The target is the large ribosomal subunit protein bL25 beta domain-containing protein from Pentapetalae.

Target sequence, possibly a single domain: MFLVPKIHRDDEGNILNLVFAWAEDGSELKVEVPIVYTGEDACPGVKKGGTLVKIRKSLKYMCPSEHIPQKIEVDVSNLDIEDRVSIHDPVVHPSLKLLSKNESIPICKVKATYIDIESTEDA

Starting nanobody, numbered sequentially along the chain: EVQLVESGGGLVQPGGSLRLSCAASGVTSRYNEMGWFRQAPGKGREFVATHLSIGSRYRTNYADSVKGRFTISRDNAGNSVYLQMNSLRAEDTAVYYCLFRYVGVRVPGEKYEYWGQGTQVTVSS

Structure prediction before any mutation:
């Protein structure tokens, strides 16, 4: 029985998180899987003056030790105003169980800054 | 797990039309690409058309050999893609395969690309 580190890294190789766990074949672990955002400078919603709101930094899963994901990559380069990414949008191995709750809270969203803020606040 | 159901293939005379359909079930992300590839006997699988749906943006692409004759579209309410094939030629005879793949949200090492079983299109007198 070995102590097995799980290292979570960003796109630049920086360590985001280090988790040590006892691993056996078939054992399940609670793991926080980091979210890495890419493509922000190309995001259509942001180019139109919207704001990318990064709400979650990770999602929690119950994982078999052999299927622990390193990261969830969220490419926002095609997101437009009012688009959002749900906690169910990441496609994970079928043996994983999503533990993060509050399904109404997305991973991220793009809000209208000029139109939505002015309309909401002025009305 | 994404599952793809293709339909609409068949036998048609040159100059005729067919409409292929591909319905995807088990889809968890609306950010995906669907499309069509085809394989004629003794040939490799070749690209026909794709429909990329990412948020509120859409993009279509066509092989040069089908431009102006084929139109790819997608229903707004579901995960179905359609290929309208007009002015069919004998050279269009092939098994047409539906492609589905996730874009935008990836977990490295996970399956993101799915293929249908194929539907036969035969263009013959």
């Amino acid at each position: 029985m070995f102590l097995v580190p799980k290292i979570h890294r960003d796109d630049e190789g920086n360590i985001l998180n280090l988790v040590f766990a006892w691993a056996e074949d078939g054992s399940e672990l609670k793991v926080e899987v980091p979210i890495v955002y890419t493509g922000e400078d190309a995001c259509p919603g942001v180019k139109k003056g919207g704001t990318l709101v990064k709400i979650r930094k990770s999602l929690k899963y119950m994982c078999p030790s052999e299927h622990i994901p390193q990261k969830i990559e969220v490419d926002v380069s095609n997101l437009d105003i009012e688009d959002r990414v749900s906690i169910h949008d990441p496609v994970v191995h079928p043996s994983l169980k999503l533990l993060s709750k509050n399904e109404s809270i997305p991973i991220c969203k793009v809000k209208a800054t000029y139109i939505d803020i002015e309309s909401t606040e002025d009305a | 797990e994404v599952q793809l159901v293709e339909s609409g293939g068949g036998l048609v005379q040159p100059g005729g039309s067919l409409r292929l359909s591909c319905a995807a079930s088990g889809v968890t992300s609306r950010y995906n690409e669907m499309g069509w590839f085809r394989q004629a006997p003794g040939k490799g699988r070749e690209f026909v058309a794709t429909h990329l749906s990412i948020g509120s943006r859409y993009r279509t692409n066509y092989a040069d050999s089908v431009k102006g004759r084929f139109t790819i579209s997608r229903d707004n309410a579901g995960n179905s893609v359609y290929l309208q094939m007009n002015s069919l030629r004998a050279e269009d005879t092939a098994v047409y395969y539906c492609l589905f793949r996730y874009v935008g949200v990836r977990v490295p090492g996970e399956k993101y690309e799915y293929w249908g079983q194929g539907t036969q299109v035969t263009v013959s007198s």

All structures and binding outcomes here are computed predictions, and none comes from an experiment.

## Mutant 1: R106P/E110D

With R106P/E110D, both in CDR3, predicted binding is much weaker than for the starting design, which remains the incumbent. Originally, the binder's Arg106 forms a backbone hydrogen bond with the backbone of target Glu73, while its Glu110 lies against target Val92 and His93 and hydrogen-bonds to the latter's backbone. The mutant has no reliable placement. Proline lacks an amide hydrogen and may disrupt the pairing, and aspartate has a shorter reach, but their effects cannot be separated.

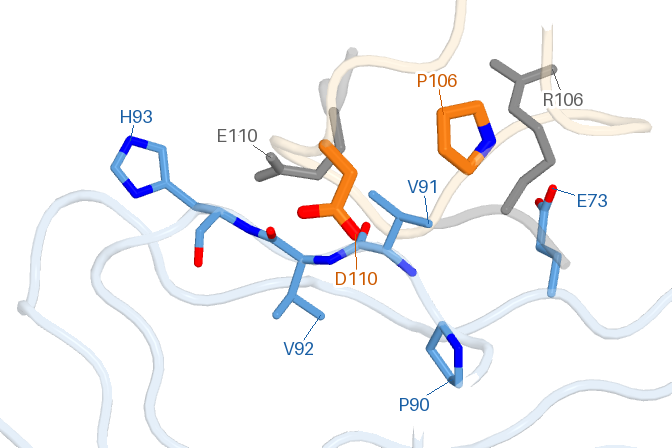
R106P/E110D laid onto the earlier pose near target Glu73, Val92 and His93, with old side chains gray, new ones orange and target residues blue. Only one of the repeated predictions is pictured each time, with dashes for its possible hydrogen bonds; only those that persist from model to model count as bonds in the text.

## Mutant 2: I54Q/Y102P/E110D

I54Q/Y102P/E110D comes out far behind in the prediction and is discarded. In the incumbent, Ile54 of CDR2 rests on target Asn78, and Tyr102 of CDR3 on target Val91. No dependable complex emerges for the mutant. Proline could distort CDR3, although E110D, shared with mutant 1, is also a suspect.

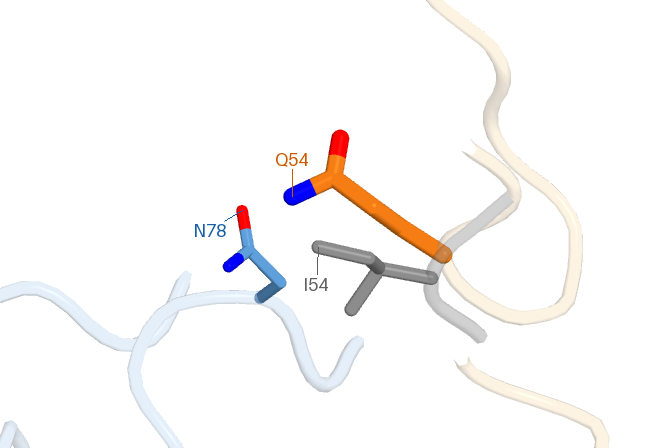
I54Q laid onto the earlier pose beside target Asn78.

## Mutant 3: Y31F/G104A/R106I

Y31F/G104A/R106I is predicted to be harmless but no improvement, so the incumbent stays. The pose nevertheless shifts. In CDR1, Phe31 lacks the hydroxyl of Tyr31 and loses its hydrogen bond to the backbone of target Arg84, now touching target Val85 and Asp89. Binder positions 104 and 106 abandon the backbones of target Asp75 and Glu73 for that of Val91, and Ile106 settles among target Val33, Tyr61, Pro69, Ile72 and Val92. This nonpolar burial may offset the lost pairing.

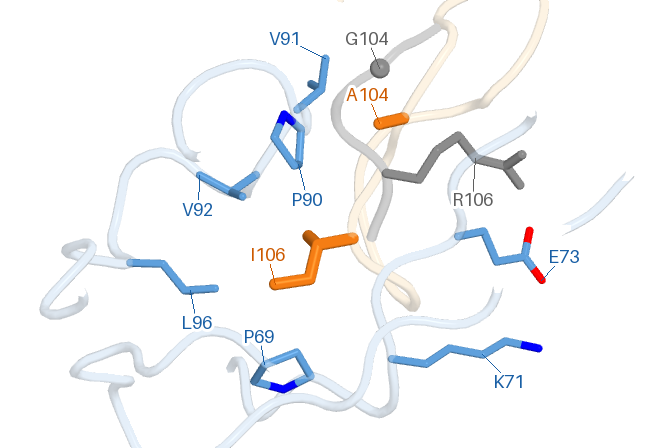
G104A/R106I, with the old binder laid onto the new pose, near target Pro69, Glu73, Val91 and Val92.

## Mutant 4: T28K/Y31H

Predicted binding is stronger with T28K/Y31H, and this CDR1 mutant becomes the incumbent. Whereas the binder's Thr28 only grazes the target, the longer Lys28 lies against target Val91. His31 gives up the tyrosine's contacts with target Leu79, Arg84 and Val85 to touch and hydrogen-bond with Asp89, a natural partner for an imidazole donor. Elsewhere, binder Arg57 gains a salt bridge to target Asp80, and binder Val105 reaches target Val74. Either substitution could underlie the gain.

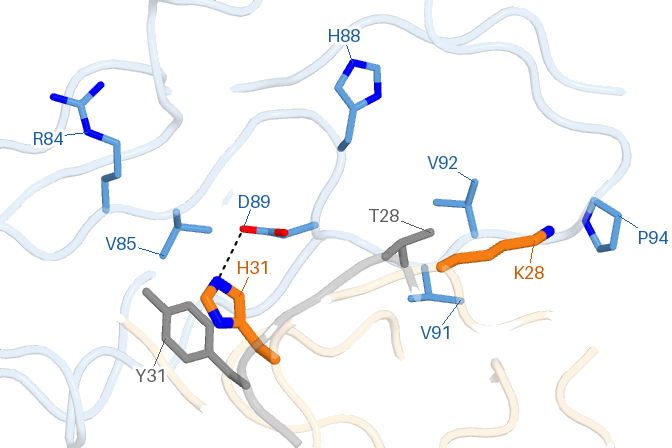
T28K/Y31H near target Arg84, Val85, Asp89 and Val91.

## Mutant 5: I54A/R57S/V105T

I54A/R57S/V105T is predicted to be very harmful and is set aside. The incumbent's Arg57, in CDR2, forms salt bridges with target Asp80 and Asp83, while its Val105, in CDR3, lies against target Val74, Asp89 and Pro90. The mutant cannot be placed with confidence. It removes the positive charge, trims the side chain facing target Asn78 and brings a hydroxyl to a partly nonpolar patch, any of which could be costly.

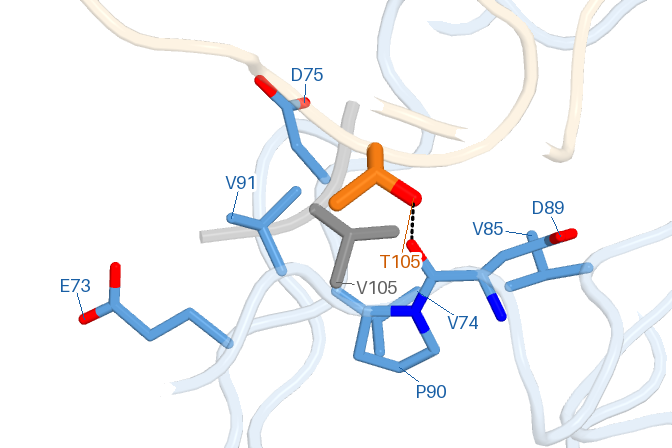
V105T near target Val74, Val85, Asp89 and Pro90.

## Mutant 6: K28T/R106I/V107F

For K28T/R106I/V107F, predicted binding is far weaker, and the incumbent is kept. No convincing pose is found. The reversion removes the lysine that touches target Val91, and phenylalanine replaces the compact binder Val107 beside target Pro69. Since Thr28 and Ile106 coexist without harm in mutant 3, the bulky ring is a plausible cause, though it is not tested alone.

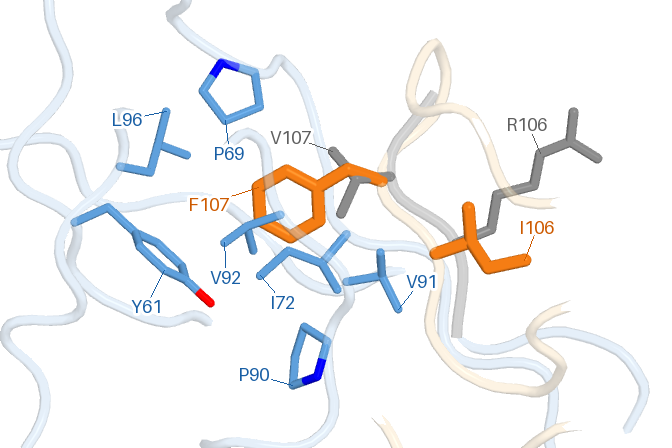
R106I/V107F near target Tyr61, Pro69, Ile72 and Val92.

## Mutant 7: Y102I/G104A/R106V

The CDR3 mutant Y102I/G104A/R106V comes out ahead in the prediction and is carried forward. The substituted residues keep their partners: Ile102 touches target Val91, and Ala104 and Val106 pair with the backbones of target Asp75 and Glu73. Alanine is less flexible than glycine and valine favors extended chains, so the loop may be better prepared to pair with the target strand. Binder Arg30 replaces Ser29 against target Asp89. In CDR2, Leu52 takes over target Asn78, Ile54 moves to target Asp83, and Ser56 loses its hydrogen bond to that aspartate.

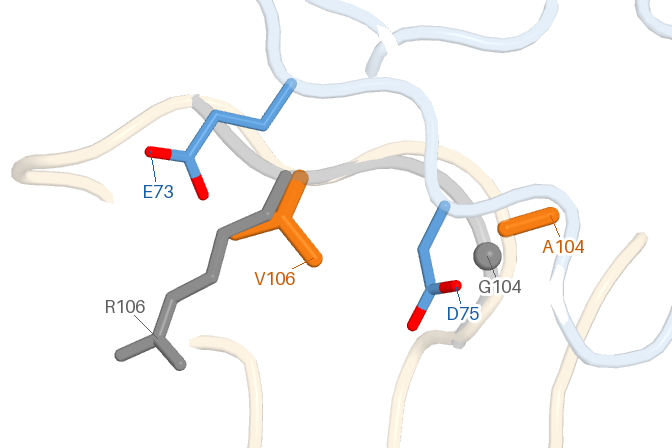
G104A/R106V alongside target Glu73 and Asp75.

## Mutant 8: R57L/A104H/P108Q

R57L/A104H/P108Q falls far behind in the prediction and is dropped. In the incumbent, Arg57 bonds to target Asp83 and the backbone of Ile81, Ala104 pairs with target Asp75, and Pro108 rests on target Lys71 and Glu73. The mutant's position on the target is unresolved. Leucine cannot supply the salt bridge and histidine may crowd the paired backbones, while the glutamine's share is unknown.

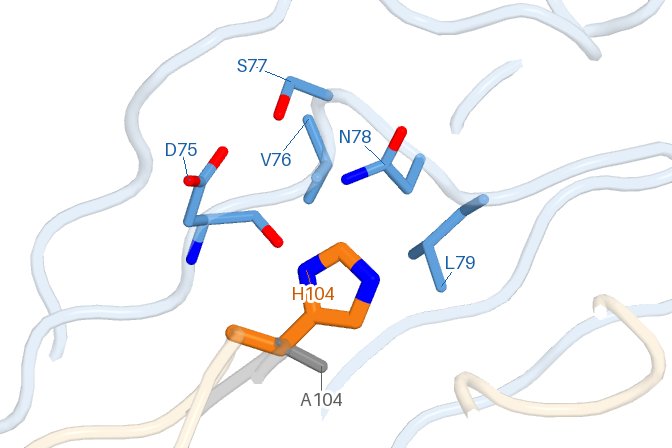
A104H near target Asp75, Val76, Ser77, Asn78 and Leu79.

## Mutant 9: H31Y/Y58E/V107I

Predicted binding weakens sharply with H31Y/Y58E/V107I, leaving the incumbent in place. Binder Tyr31 regains the hydrogen bond to the backbone of target Arg84 but lacks the histidine's bond to Asp89. Binder Arg30 also leaves Asp89, and binder Val105 loses target Val74 and Val85. These losses may outweigh the new packing of Ile107 against target Ile72 and Val92. Position 58 in CDR2 makes no lasting contact as either residue.

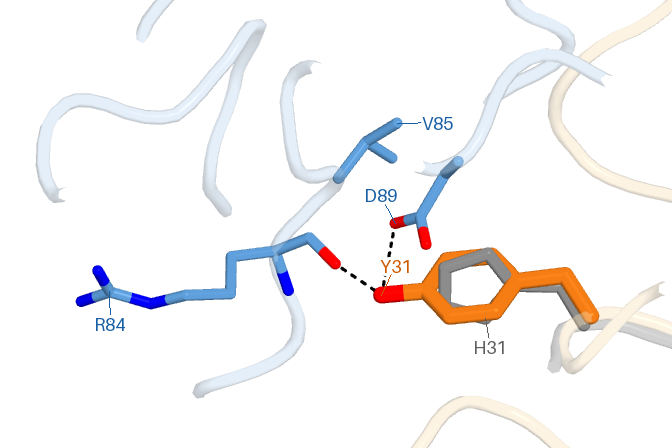
H31Y near target Arg84, Val85 and Asp89.

## Mutant 10: S29G/E110M

S29G/E110M leaves predicted binding essentially unchanged and is not adopted. Binder position 29 only brushes target Val91, before and after. Met110 preserves the glutamate's packing against target Val92 and His93 without its hydrogen bond, suggesting that reach matters more than charge here. Binder Arg30 slips off target Asp89 at no evident cost.

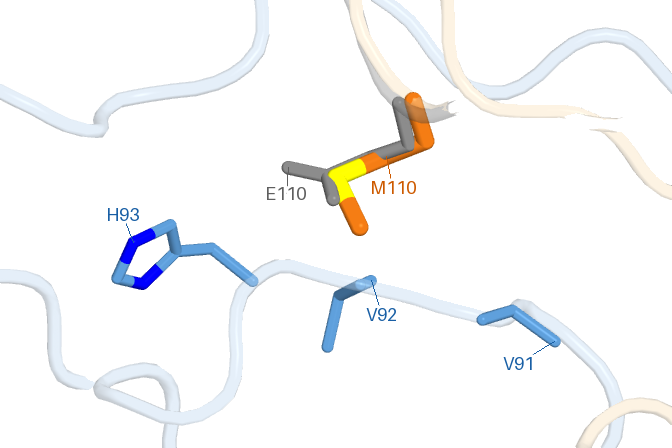
E110M near target Val91, Val92 and His93.

## Mutant 11: H31T/I54L/V106Y

The prediction puts H31T/I54L/V106Y far behind the incumbent, which is retained. Binder Leu54 adds target Leu79 to its Asp83 contact, and binder Tyr106 keeps the backbone pairing while adding packing and a further hydrogen bond with target Glu73. However, the short Thr31 scarcely reaches target Asp89, and binder Arg30 leaves it too. Because mutant 10 tolerates that Arg30 loss, the missing histidine bond is the likelier explanation.

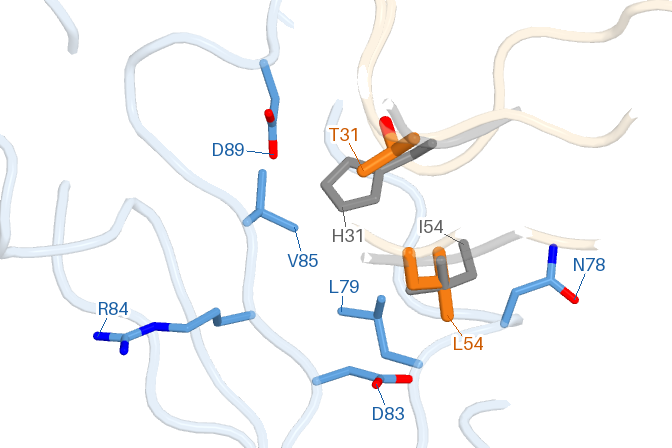
H31T/I54L near target Leu79, Asp83, Val85 and Asp89.

## Mutant 12: K28I/H31Q/E110S

K28I/H31Q/E110S is predicted to be severely harmful and goes no further. The substitutions alter the binder's contacts with target Val91, Asp89 and His93, respectively, and no trustworthy pose remains. Glutamine can donate a hydrogen bond but may not reproduce the histidine's geometry, and serine is probably too short to cover target Val92 and His93.

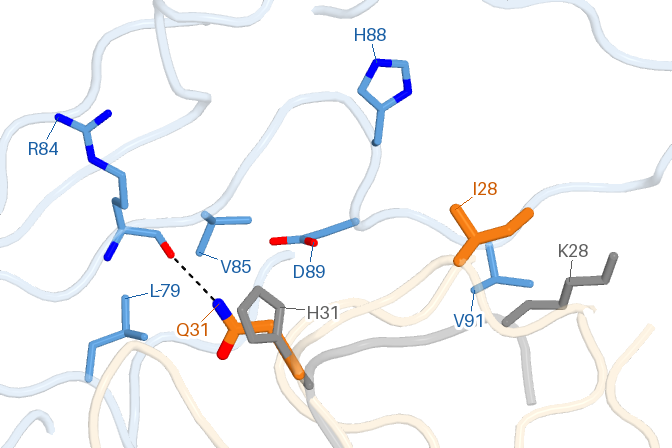
K28I/H31Q near target Val85, His88, Asp89 and Val91.

## Mutant 13: K28F/A104G

Predicted binding is much weaker for K28F/A104G, so the incumbent stands. Binder Phe28 makes only glancing contact with target Val91, and Gly104 keeps the backbone bond to target Asp75. Binder Val105 loses target Val74, and CDR2 returns toward its earlier arrangement, with Ile54 on target Asn78 and Ser56 bonded to target Asp83. Poorer packing and a looser CDR3 may contribute, but glycine serves in earlier incumbents, and the contacts do not fully explain so large a drop.

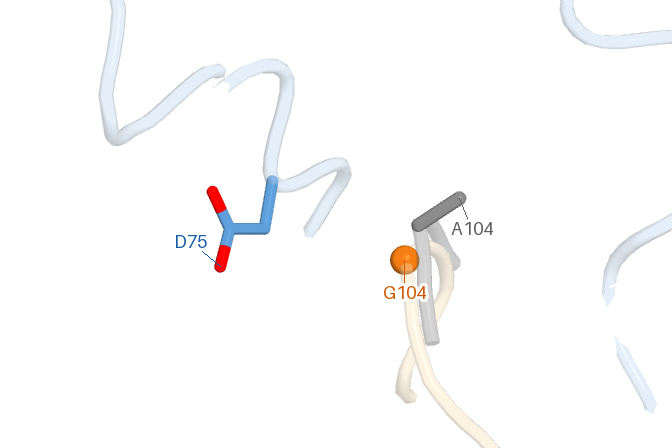
A104G beside target Asp75.

## Mutant 14: R59S/P108E

R59S/P108E is predicted to be helpful and becomes the incumbent. Unlike proline, binder Glu108 has an amide hydrogen, and it forms a backbone hydrogen bond with target Lys71 while lying against Gln70 and Lys71. This extends the pairing already made with target Glu73 and Asp75. Binder Val107 also gains target Pro90, and binder Ile54 regains target Asn78. Position 59 in CDR2 goes from marginal contact to no persistent contact, so P108E is the more probable source of the gain, although it is not isolated.

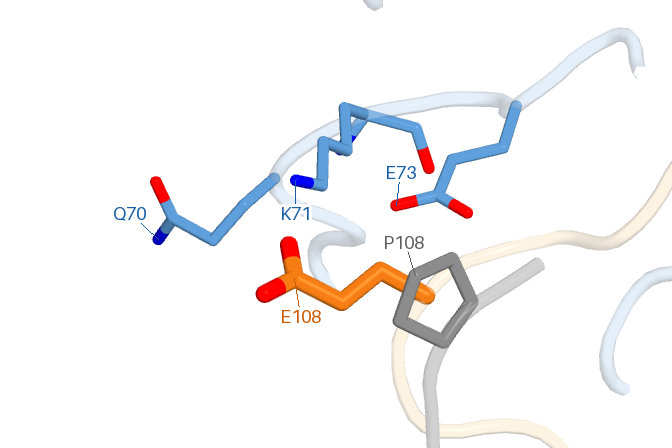
P108E near target Gln70, Lys71 and Glu73.

## Mutant 15: A104S/V107E/E110P

A104S/V107E/E110P comes out far behind in the prediction and is not kept. The incumbent's Ala104 pairs with target Asp75, its Val107 lies against target Pro69 and Pro90, and its Glu110 touches target His93. The mutant yields no credible pose. A charge facing the nonpolar prolines is probably unfavorable, and the serine and new proline may also disturb CDR3.

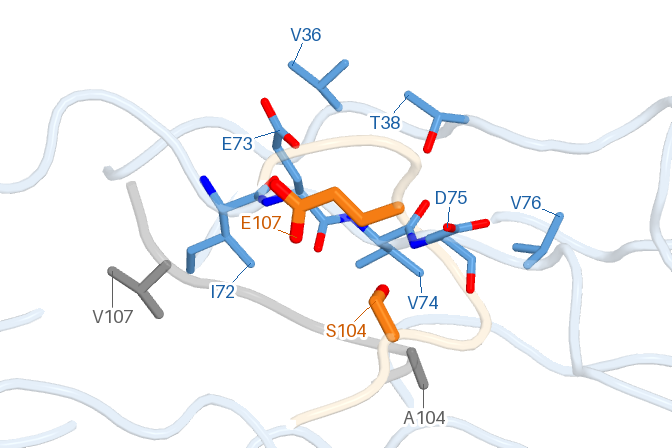
A104S/V107E laid onto the earlier pose near target Ile72, Glu73, Val74 and Asp75.

## Design principles for this target

The best design is mutant 14, which carries T28K/Y31H/R59S/Y102I/G104A/R106V/P108E. Its interface is modelled with confidence, and its predicted binding is far stronger than that of the starting nanobody.

Final sequence: EVQLVESGGGLVQPGGSLRLSCAASGVKSRHNEMGWFRQAPGKGREFVATHLSIGSRYSTNYADSVKGRFTISRDNAGNSVYLQMNSLRAEDTAVYYCLFRIVAVVVEGEKYEYWGQGTQVTVSS

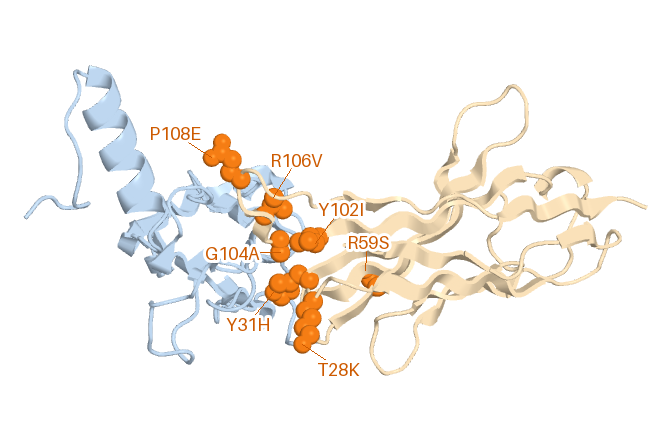
The whole final complex, with the target pale blue, the binder pale orange and side chains that differ from the start as orange spheres.

The predictions favor an extended CDR3 whose positions 104, 106 and 108 pair with the backbones of target Asp75, Glu73 and Lys71. Alanine, valine and glutamate fill these positions in the best design. Compact nonpolar side chains supply the packing, with binder Ile102 on target Val91, Val105 on target Val74, Val85, Asp89 and Pro90, and Val107 on target Pro69 and Pro90.

Around this core, the predictions favor donors and positive charges facing the target's aspartates: binder His31 and Arg30 at Asp89, and binder Arg57 at Asp83. Binder Leu52 and Ile54 cover target Asn78. Lysine is the preferred residue at binder position 28, and a long side chain, glutamate or methionine, suits position 110 beside target His93.

Since every mutant combines substitutions, the warnings are inferences. The predictions argue against introducing proline into CDR3, placing bulky residues at binder positions 104 and 107, making 105 or 107 polar, shortening 110, and replacing His31 or Arg57.